Sequence changes in an antibody Fv designed against a phage integrase SAM-like domain

The target was a phage integrase SAM-like domain-containing protein from Bacteroidota, and the sequence used may represent a single domain of it. The modelled binding site was mainly helical, with contributions from adjoining loops.

Target sequence: MAGTFQKNTLIRYRNIRDLYLQHKTEDIPDTVVLRKYIYPIHAISRTTLNTILNTQIDKELLKFSTNGR

Starting Fv: VH: QVQLVQSGAEVKKPGASVKVSCKASGYTLYYSPINWMRQAPGQGLEWMGWIFKKYNYETYADKFQGRVTFTLDTSISTAYMELSRLRSDDTAVYYCARKSREDTDGLHYWGQGTLVTVSS VL: DVVMTQSPLSLPVTLGQPASISCRSSQSLYRPYSGNLLHWYLQKPGQSPQLLIYLVSNRESGVPDRFSGSGSGTDFTLKISRVEAEDVGVYYCMQSFQKPYTFGQGTKLEIK

The two are predicted to dock like this:
């Protein structure tokens, strides 16, 4: 369930999503982006990448009402 | 060839909003991020953020968060940047830009720029 | 934020002489596999910026081979072997290593 995410997991997801979006183009398939730019840093599966890309990361992070602690 | 053509110069009063357009030809805006930068007169370049329509994702530099909104209308291949609650220090030339289809990270294509002048 | 510091900020050069521009980042720009995410732009008078060099040393199509880039980590250099009149303008380095993407202050190249 979306409300069960840990904050640190969402921060990791955000970092991976941002890396993906930086390198993704129309001409570069997801398998290449994963193998070439993501896997060397974050050793994740294609299934995990798909989960990250389909997660409402920013909405989920708003549920953590902290003052930067 | 890829070309980015921006809307014309605008003069605004403090407190108003401005919406700058950036029309693409030769490529669709859907499959690649469109970046926005600005350059105050006689000053350097400042990155404002980007929108990646395919993923419904926008990111904004913290300085502009809450005042700027990026949108994109794929049916007319046009991106928009709207900046609200304008101040005199928002006077600048605003640029749209994107990288090539190859992953070089450099911004290969730039619009011609749109001067927005904010004065009382 | 990654701070990009250029030197010099003003660069008067005699036609046909070499020019060199330094760009330093407040942290390493190196990304495994991708290399150093550092790019150079030229903004000619009255024009939009144009990409000269991407990923430190790769010349963009149509850029003369008198332009070259080098460096790694935090220290980068753009060189012009023989300055020509069309090289006049403001040169910017830019990092795309992390958001917000940031530019150097610019180096204004002028012919003396």
């Amino acid at each position: 369930m979306a409300g069960t995410f840990q904050k640190n997991t969402l921060i990791r997801y955000r970092n991976i999503r941002d890396l993906y979006l930086q390198h993704k183009t129309e001409d570069i398939p997801d398998t290449v982006v994963l193998r070439k730019y993501i896997y060397p840093i974050h050793a994740i599966s294609r299934t995990t990448l798909n989960t990250i890309l389909n997660t409402q990361i920013d909405k989920e992070l708003l549920k953590f009402s902290t003052n930067g602690r | 060839q890829v070309q980015l053509v921006q809307s014309g110069a605008e003069v605004k009063k403090p407190g108003a909003s401005v919406k700058v357009s950036c029309k693409a030809s030769g490529y669709t805006l859907y499959y690649s991020p469109i970046n926005w930068m600005r350059q105050a007169p006689g000053q350097g370049l400042e990155w404002m953020g980007w929108i990646f329509k395919k993923y419904n994702y926008e990111t904004y530099a913290d300085k502009f968060q809450g005042r700027v909104t990026f949108t994109l209308d794929t049916s007319i291949s046009t991106a928009y940047m709207e900046l609200s609650r304008l101040r005199s220090d928002d006077t600048a030339v605003y640029y749209c830009a994107r990288k090539s289809r190859e992953d070089t990270d450099g911004l290969h294509y730039w619009g011609q720029g749109t001067l927005v002048t904010v004065s009382s | 934020d990654v701070v990009m510091t250029q030197s010099p900020l003003s660069l008067p050069v005699t036609l046909g002489q070499p020019a060199s521009i330094s760009c330093r980042s407040s942290q390493s720009l190196y990304r495994p596999y991708s290399g150093n995410l550092l790019h150079w732009y030229l903004q000619k008078p009255g024009q939009s910026p144009q990409l000269l060099i991407y990923l430190v040393s790769n010349r963009e199509s149509g850029v003369p081979d008198r332009f070259s880039g080098s460096g790694s980590g935090t220290d980068f250099t753009l060189k012009i072997s023989r300055v020509e009149a069309e090289d006049v303008g403001v040169y910017y380095c830019m990092q795309s290593f992390q958001k917000p993407y940031t530019f150097g202050q610019g180096t204004k190249l002028e012919i003396k």

All structures and effects on binding described here were predicted by computation rather than measured in the laboratory. Residues are numbered sequentially along each chain, not by an antibody scheme. Binder residues are marked VH or VL, and unmarked residues belong to the target. Each step was built on and compared with the current lead, the best design up to that point.

Step 1. VH Y55I/Y57S/K99R replaced two CDR-H2 tyrosines and exchanged one basic residue for another in CDR-H3. The starting Fv could not be placed reliably on the target, so the original residues had no assignable contacts. Introducing these changes lowered the predicted affinity, and they were dropped. The variant's placement was also uncertain, leaving no structural explanation.

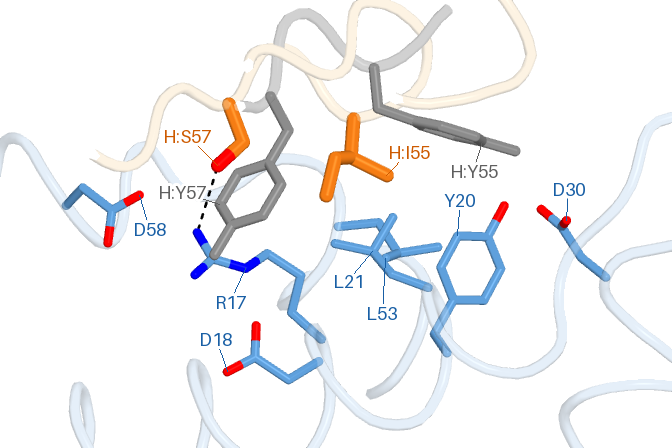
VH Y55I and VH Y57S are shown with target R17, Y20, L21, D30 and L53, with old side chains in gray, new ones in orange and target residues in blue. Dashes in these pictures mark polar contacts in a single prediction; a bond that most other predictions lack is treated as absent in the text.

Step 2. VH R101Y put an aromatic ring in place of a CDR-H3 arginine whose partners were undefined. Carrying this change, the binder was predicted to bind worse than the current lead, which was retained. No dependable binding mode emerged. Because the change was made alone, it suggested that arginine's charge or flexibility suited this position better.

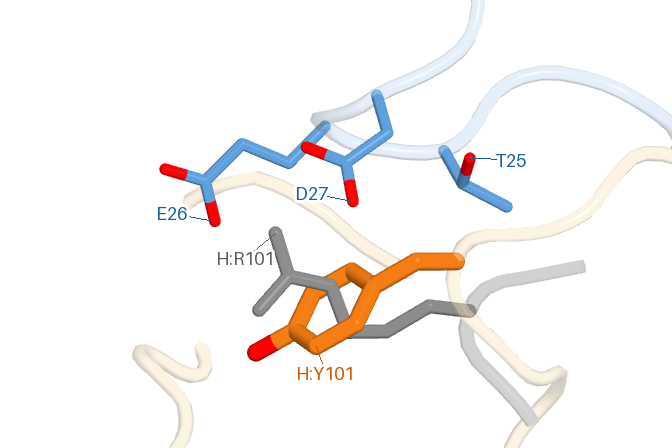
VH R101Y is shown with target T25, E26 and D27.

Step 3. VH F52K/Y55Q/R101S made two CDR-H2 aromatic positions polar and shortened the same arginine, all without established contacts. The net predicted result was poorer binding, and the changes were discarded. The modelled complex was too uncertain to show why.

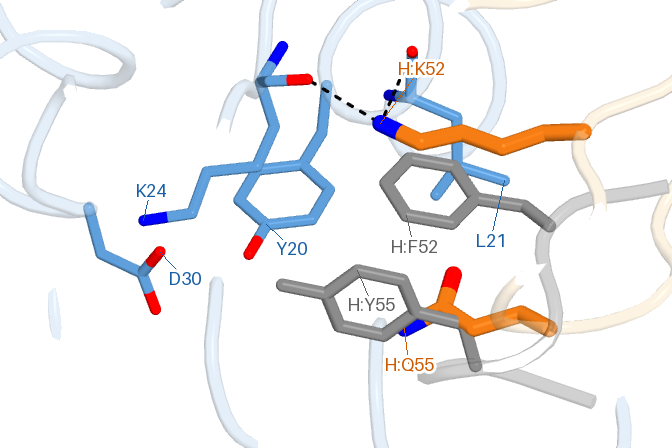
VH Y55Q and VH F52K are shown with target Y20, L21, K24 and D30.

Step 4. VH Y57D/R101I and VL Y33D exchanged two tyrosines for acids and the arginine for a branched hydrophobic residue, again at positions with no known partners. With these in place, the binder underperformed the current lead in the predictions and was set aside. No trustworthy contacts were available to explain the loss.

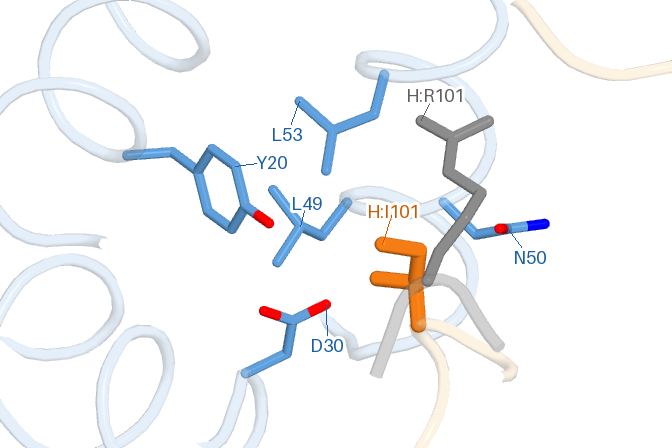
VH R101I is shown with target Y20, D30, L49, N50 and L53, with the earlier binder superimposed on the variant's pose.

Step 5. VH Y31K/Y55M/K99Y altered one residue in each heavy-chain CDR, none with defined contacts. In silico, the variant's affinity declined relative to the current lead, so the starting Fv was kept. The binding geometry remained unresolved, as did the cause.

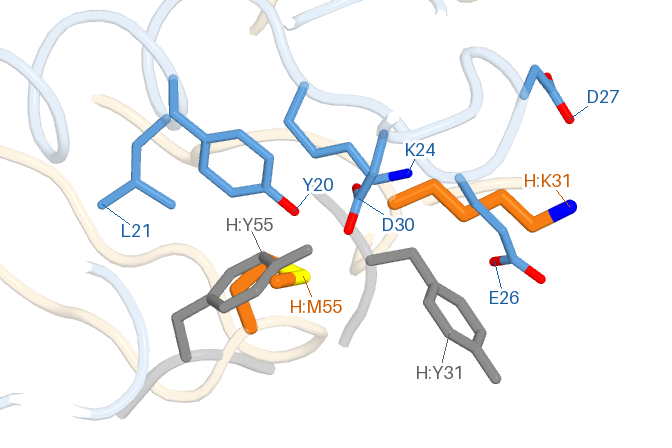
VH Y55M and VH Y31K are shown with target Y20, L21, K24, E26, D27 and D30.

Step 6. VH P33L/Y55I and VL K99P removed a proline from CDR-H1, placed isoleucine in CDR-H2 and added a proline to CDR-L3. The outgoing residues had no assignable contacts. Predicted binding by this variant surpassed that of the current lead, and all three changes were carried forward. The Fv now adopted a well-defined pose, in which VH I55 lay against R17, L21 and L53, VH L33 grazed L21, and VL P99 had no consistent partner. Isoleucine suited this leucine-containing patch, but the same change had been part of the poorer variant in step 1. The proline exchanges may therefore have helped by reshaping their loops, although neither was tested alone.

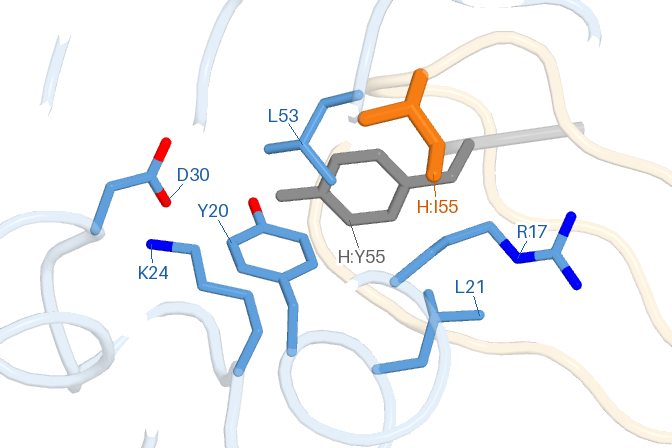
VH Y55I is shown with target R17, Y20, L21, K24, D30 and L53.

Step 7. VH I55R/K99L was combined with VL S34L. VH I55 had covered R17, L21 and L53, and VL S34 had hydrogen-bonded to H23. VH K99 had rested on T25 and hydrogen-bonded to the backbone of L21, Q22 and K24. Introducing the changes sharply lowered the predicted affinity, and none was kept. The variant could no longer be positioned with confidence. Plausibly, arginine fitted the leucine patch poorly while the new leucines could not replace the lost hydrogen bonds, but these effects were not separable.

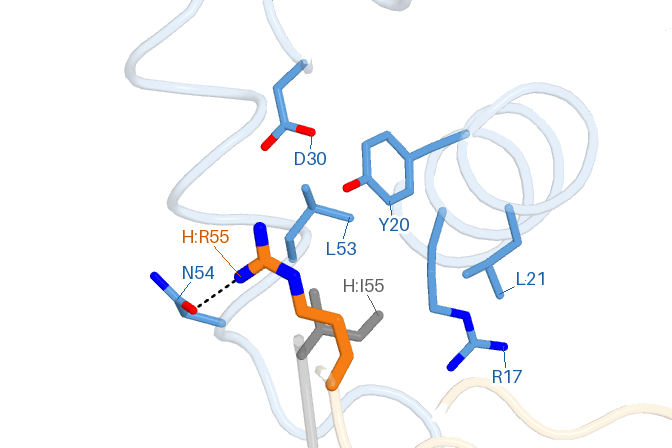
VH I55R is shown with target R17, Y20, L21, D30, L53 and N54.

Step 8. VH R98Y/D103E and VL R31Y altered three charged residues. VH R98 had formed a salt bridge with E26, and VH D103 had hydrogen-bonded to H23 and Y37 while contacting I28. VL R31 had lain against L19 and hydrogen-bonded to Q22. Carrying these changes, the binder was predicted to bind much like the current lead, which stayed in place. VH Y98 made no persistent contact, VH E103 only brushed I28, and VH D105 lost contact with Q22, whereas VL Y31 packed against L19 and I41. The added nonpolar packing may have offset the lost polar interactions.

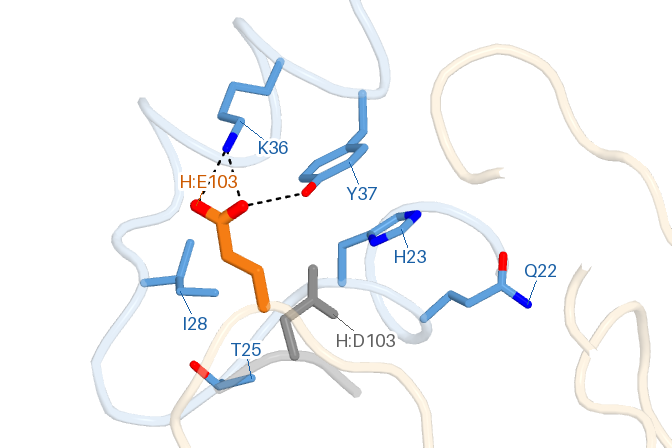
VH D103E is shown with target H23, T25, I28, K36 and Y37.

Step 9. VH K54Y/K99Y and VL R31H replaced three basic side chains with rings. VH K54 had made a salt bridge with D30, a hydrogen bond to Y20 and a contact with K24. VH K99 had bonded to the backbone of L21, Q22 and K24, and VL R31 had engaged L19 and Q22. The net predicted result was much poorer binding, and the variant was rejected. It had no reliable pose to inspect, although the rings may have been unable to reproduce the polar contacts of long, flexible, charged side chains.

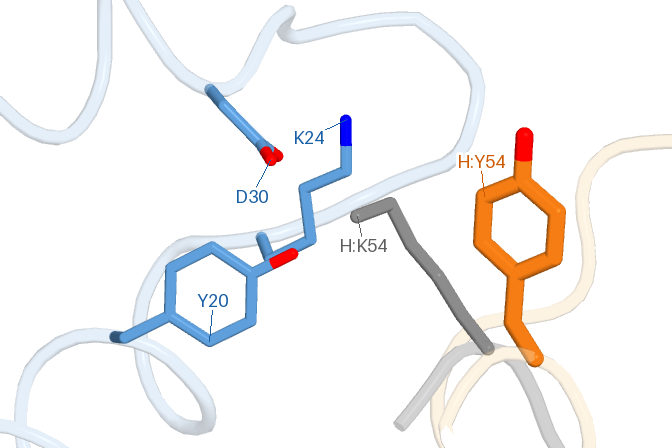
VH K54Y is shown with target Y20, K24 and D30, with the variant superimposed on the earlier design's pose.

Step 10. VH D105P replaced a CDR-H3 aspartate that had rested against Q22. With this change in place, the binder far outperformed the current lead in the predictions and succeeded it. The proline itself made no lasting contact with the target. Elsewhere, VH S32 gained a hydrogen bond to E26, and VH D103 gained a salt bridge with K36 and packing against Y37, while VH K99 lost its hydrogen bonds to the target backbone. The benefit belonged to this one change and was probably indirect, with proline restricting CDR-H3 to a favorable shape. Removing a negative charge may also have helped.

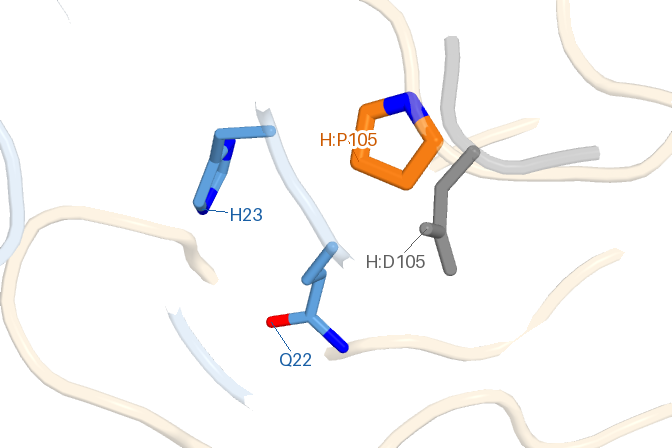
VH D105P is shown with target Q22 and H23.

Step 11. VL Y33L replaced a CDR-L1 tyrosine that had covered P40 and I41. In silico, the variant's affinity was on par with that of the current lead, and the tyrosine was retained. Leucine kept both contacts and also reached Y37, while VL P99 lost a contact it had by then made with D18. This patch appeared to need nonpolar bulk rather than an aromatic ring specifically.

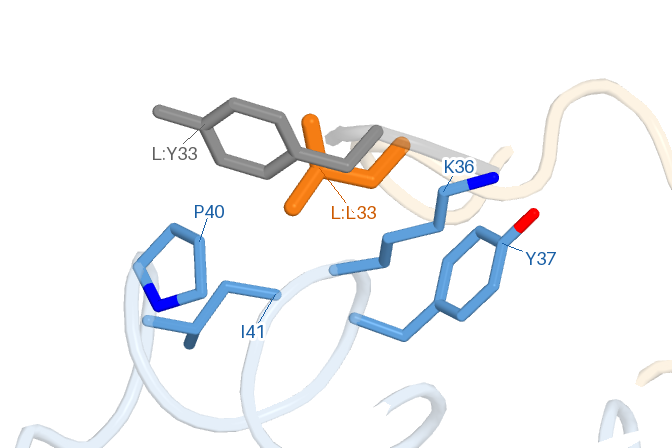
VL Y33L is shown with target K36, Y37, P40 and I41.

Step 12. VH Y31F/D103S and VL Y33G made three side chains smaller. VH Y31 had contacted E26, and VL Y33 had covered P40 and I41. VH D103 had hydrogen-bonded to H23 and Y37, touched I28 and paired with K36. Predicted binding by this variant trailed that of the current lead by a wide margin, and it was discarded. VH F31 preserved the E26 contact. VH S103 touched I28 and bonded to the H23 backbone but lost K36 and Y37, and VL G33 had no stable partner. Uncovering the nonpolar patch and removing the carboxylate probably outweighed new contacts from VH K99 to H23 and K24 and from VL R31 to I41.

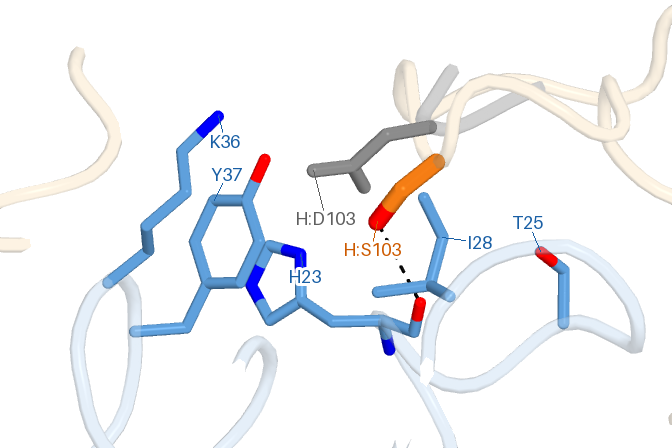
VH D103S is shown with target H23, T25, I28, K36 and Y37.

Step 13. VH K54R/I55Y/E102L restored the starting tyrosine in CDR-H2 alongside two new residues. VH K54 had engaged Y20, K24 and D30, VH I55 had lain against R17 and L53, and VH E102 had grazed T25 and I28. Introducing these changes raised the predicted affinity, and the variant became the current lead. VH Y55 packed against Y20, L53 and N54, hydrogen-bonded to D30 and made a backbone hydrogen bond with Q56. VH R54 had no steady partner, and VH L102 remained peripheral. Nearby, VH W50 gained D18, VH F52 moved from K24 to Y20, and VH Y57 traded hydrogen bonds with R17 and D58 for one to the L53 backbone. Tyrosine may have helped by taking over Y20 and D30 from the lysine while still covering L53, but its contribution was not isolated.

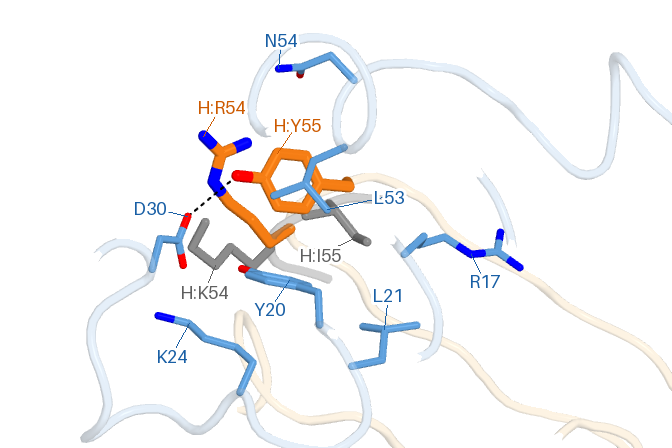
VH I55Y and VH K54R are shown with target R17, Y20, K24, D30, L53 and N54.

Step 14. VH Y55R and VL Y33D/F97S replaced three aromatic residues. VH Y55 had engaged Y20, D30, L53, N54 and Q56, VL Y33 had covered P40 and I41, and VL F97 had made no regular target contact. Carrying these changes, the binder was predicted to bind far worse than the current lead and was dropped. The pose shifted, with VH R55 pairing with D30 and touching L53, VL D33 pairing with R35, and VL S97 skimming H23, T25 and I28. Contacts from VH W50 to D18, VH T59 to D58 and VL R31 to L19 disappeared. The new salt bridges apparently could not compensate for the lost aromatic packing.

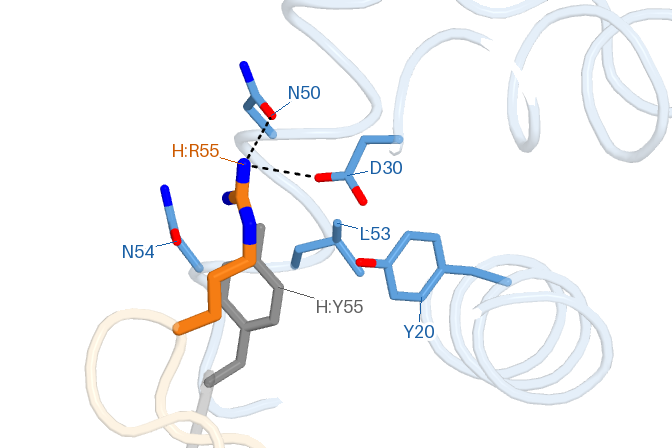
VH Y55R is shown with target Y20, D30, N50, L53 and N54.

Step 15. VH D103G was combined with VL R31L/S34I. VH D103 had hydrogen-bonded to H23 and Y37 and contacted I28, VL R31 had rested on L19, and VL S34 had hydrogen-bonded to H23. The net predicted result was poorer binding, and the current lead was retained. VH G103 made only a backbone hydrogen bond with H23, VL L31 scarcely reached L19, and VL I34 lay against H23 without bonding to it. VH F52 gained contact with K24, and VH K99 with L21 and Q22. Weakening of the polar network around H23 and Y37 was a plausible cause.

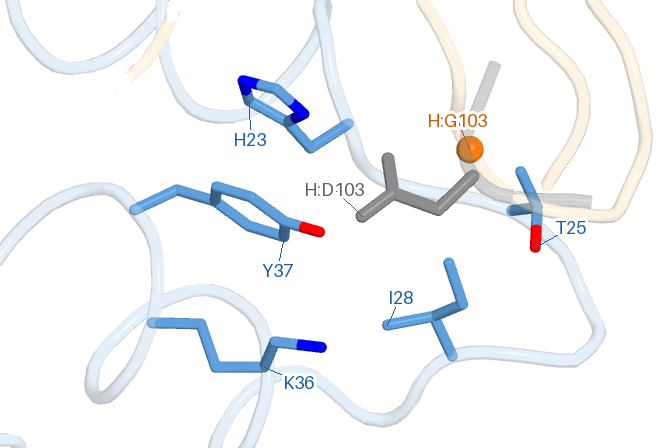
VH D103G is shown with target H23, T25, I28, K36 and Y37.

The best design overall came from step 13 and was predicted to bind far better than the starting Fv. It carried VH P33L/K54R/E102L/D105P and VL K99P, with VH position 55 back at tyrosine.

Final Fv: VH: QVQLVQSGAEVKKPGASVKVSCKASGYTLYYSLINWMRQAPGQGLEWMGWIFKRYNYETYADKFQGRVTFTLDTSISTAYMELSRLRSDDTAVYYCARKSRLDTPGLHYWGQGTLVTVSS VL: DVVMTQSPLSLPVTLGQPASISCRSSQSLYRPYSGNLLHWYLQKPGQSPQLLIYLVSNRESGVPDRFSGSGSGTDFTLKISRVEAEDVGVYYCMQSFQPPYTFGQGTKLEIK

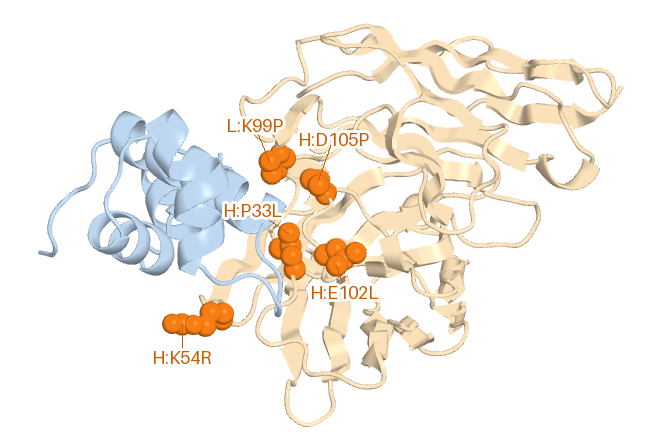
The whole final complex is shown with the target in pale blue, the binder in pale orange and side chains that differ from the start as orange spheres.

Taken together, the predictions favored aromatic and nonpolar side chains over two target patches. VH L33, VH W50, VH F52, VH Y55 and VH Y57 covered the surface around Y20, L21 and L53, with VH Y55 also bonding to D30. VL P32 and VL Y33 covered the patch at P40 and I41, where leucine served about as well as tyrosine. Elsewhere the favored design relied on polar partners: VH R98, VH R101 and VH S32 at the acidic loop bearing E26 and D27, and VH D103 and VL S34 around H23 and Y37. Step 8 indicated that some of these polar contacts could be traded for packing. The clearest single preference was for proline at VH position 105, probably for loop shape.

The predictions disfavored tyrosine in place of VH R101. They also went against variants with arginine at VH position 55, glycine or aspartate at VL position 33, serine or glycine at VH position 103, bulky hydrophobic residues at VL position 34, or any tested replacement of VH K99, although each of these was examined only alongside other changes.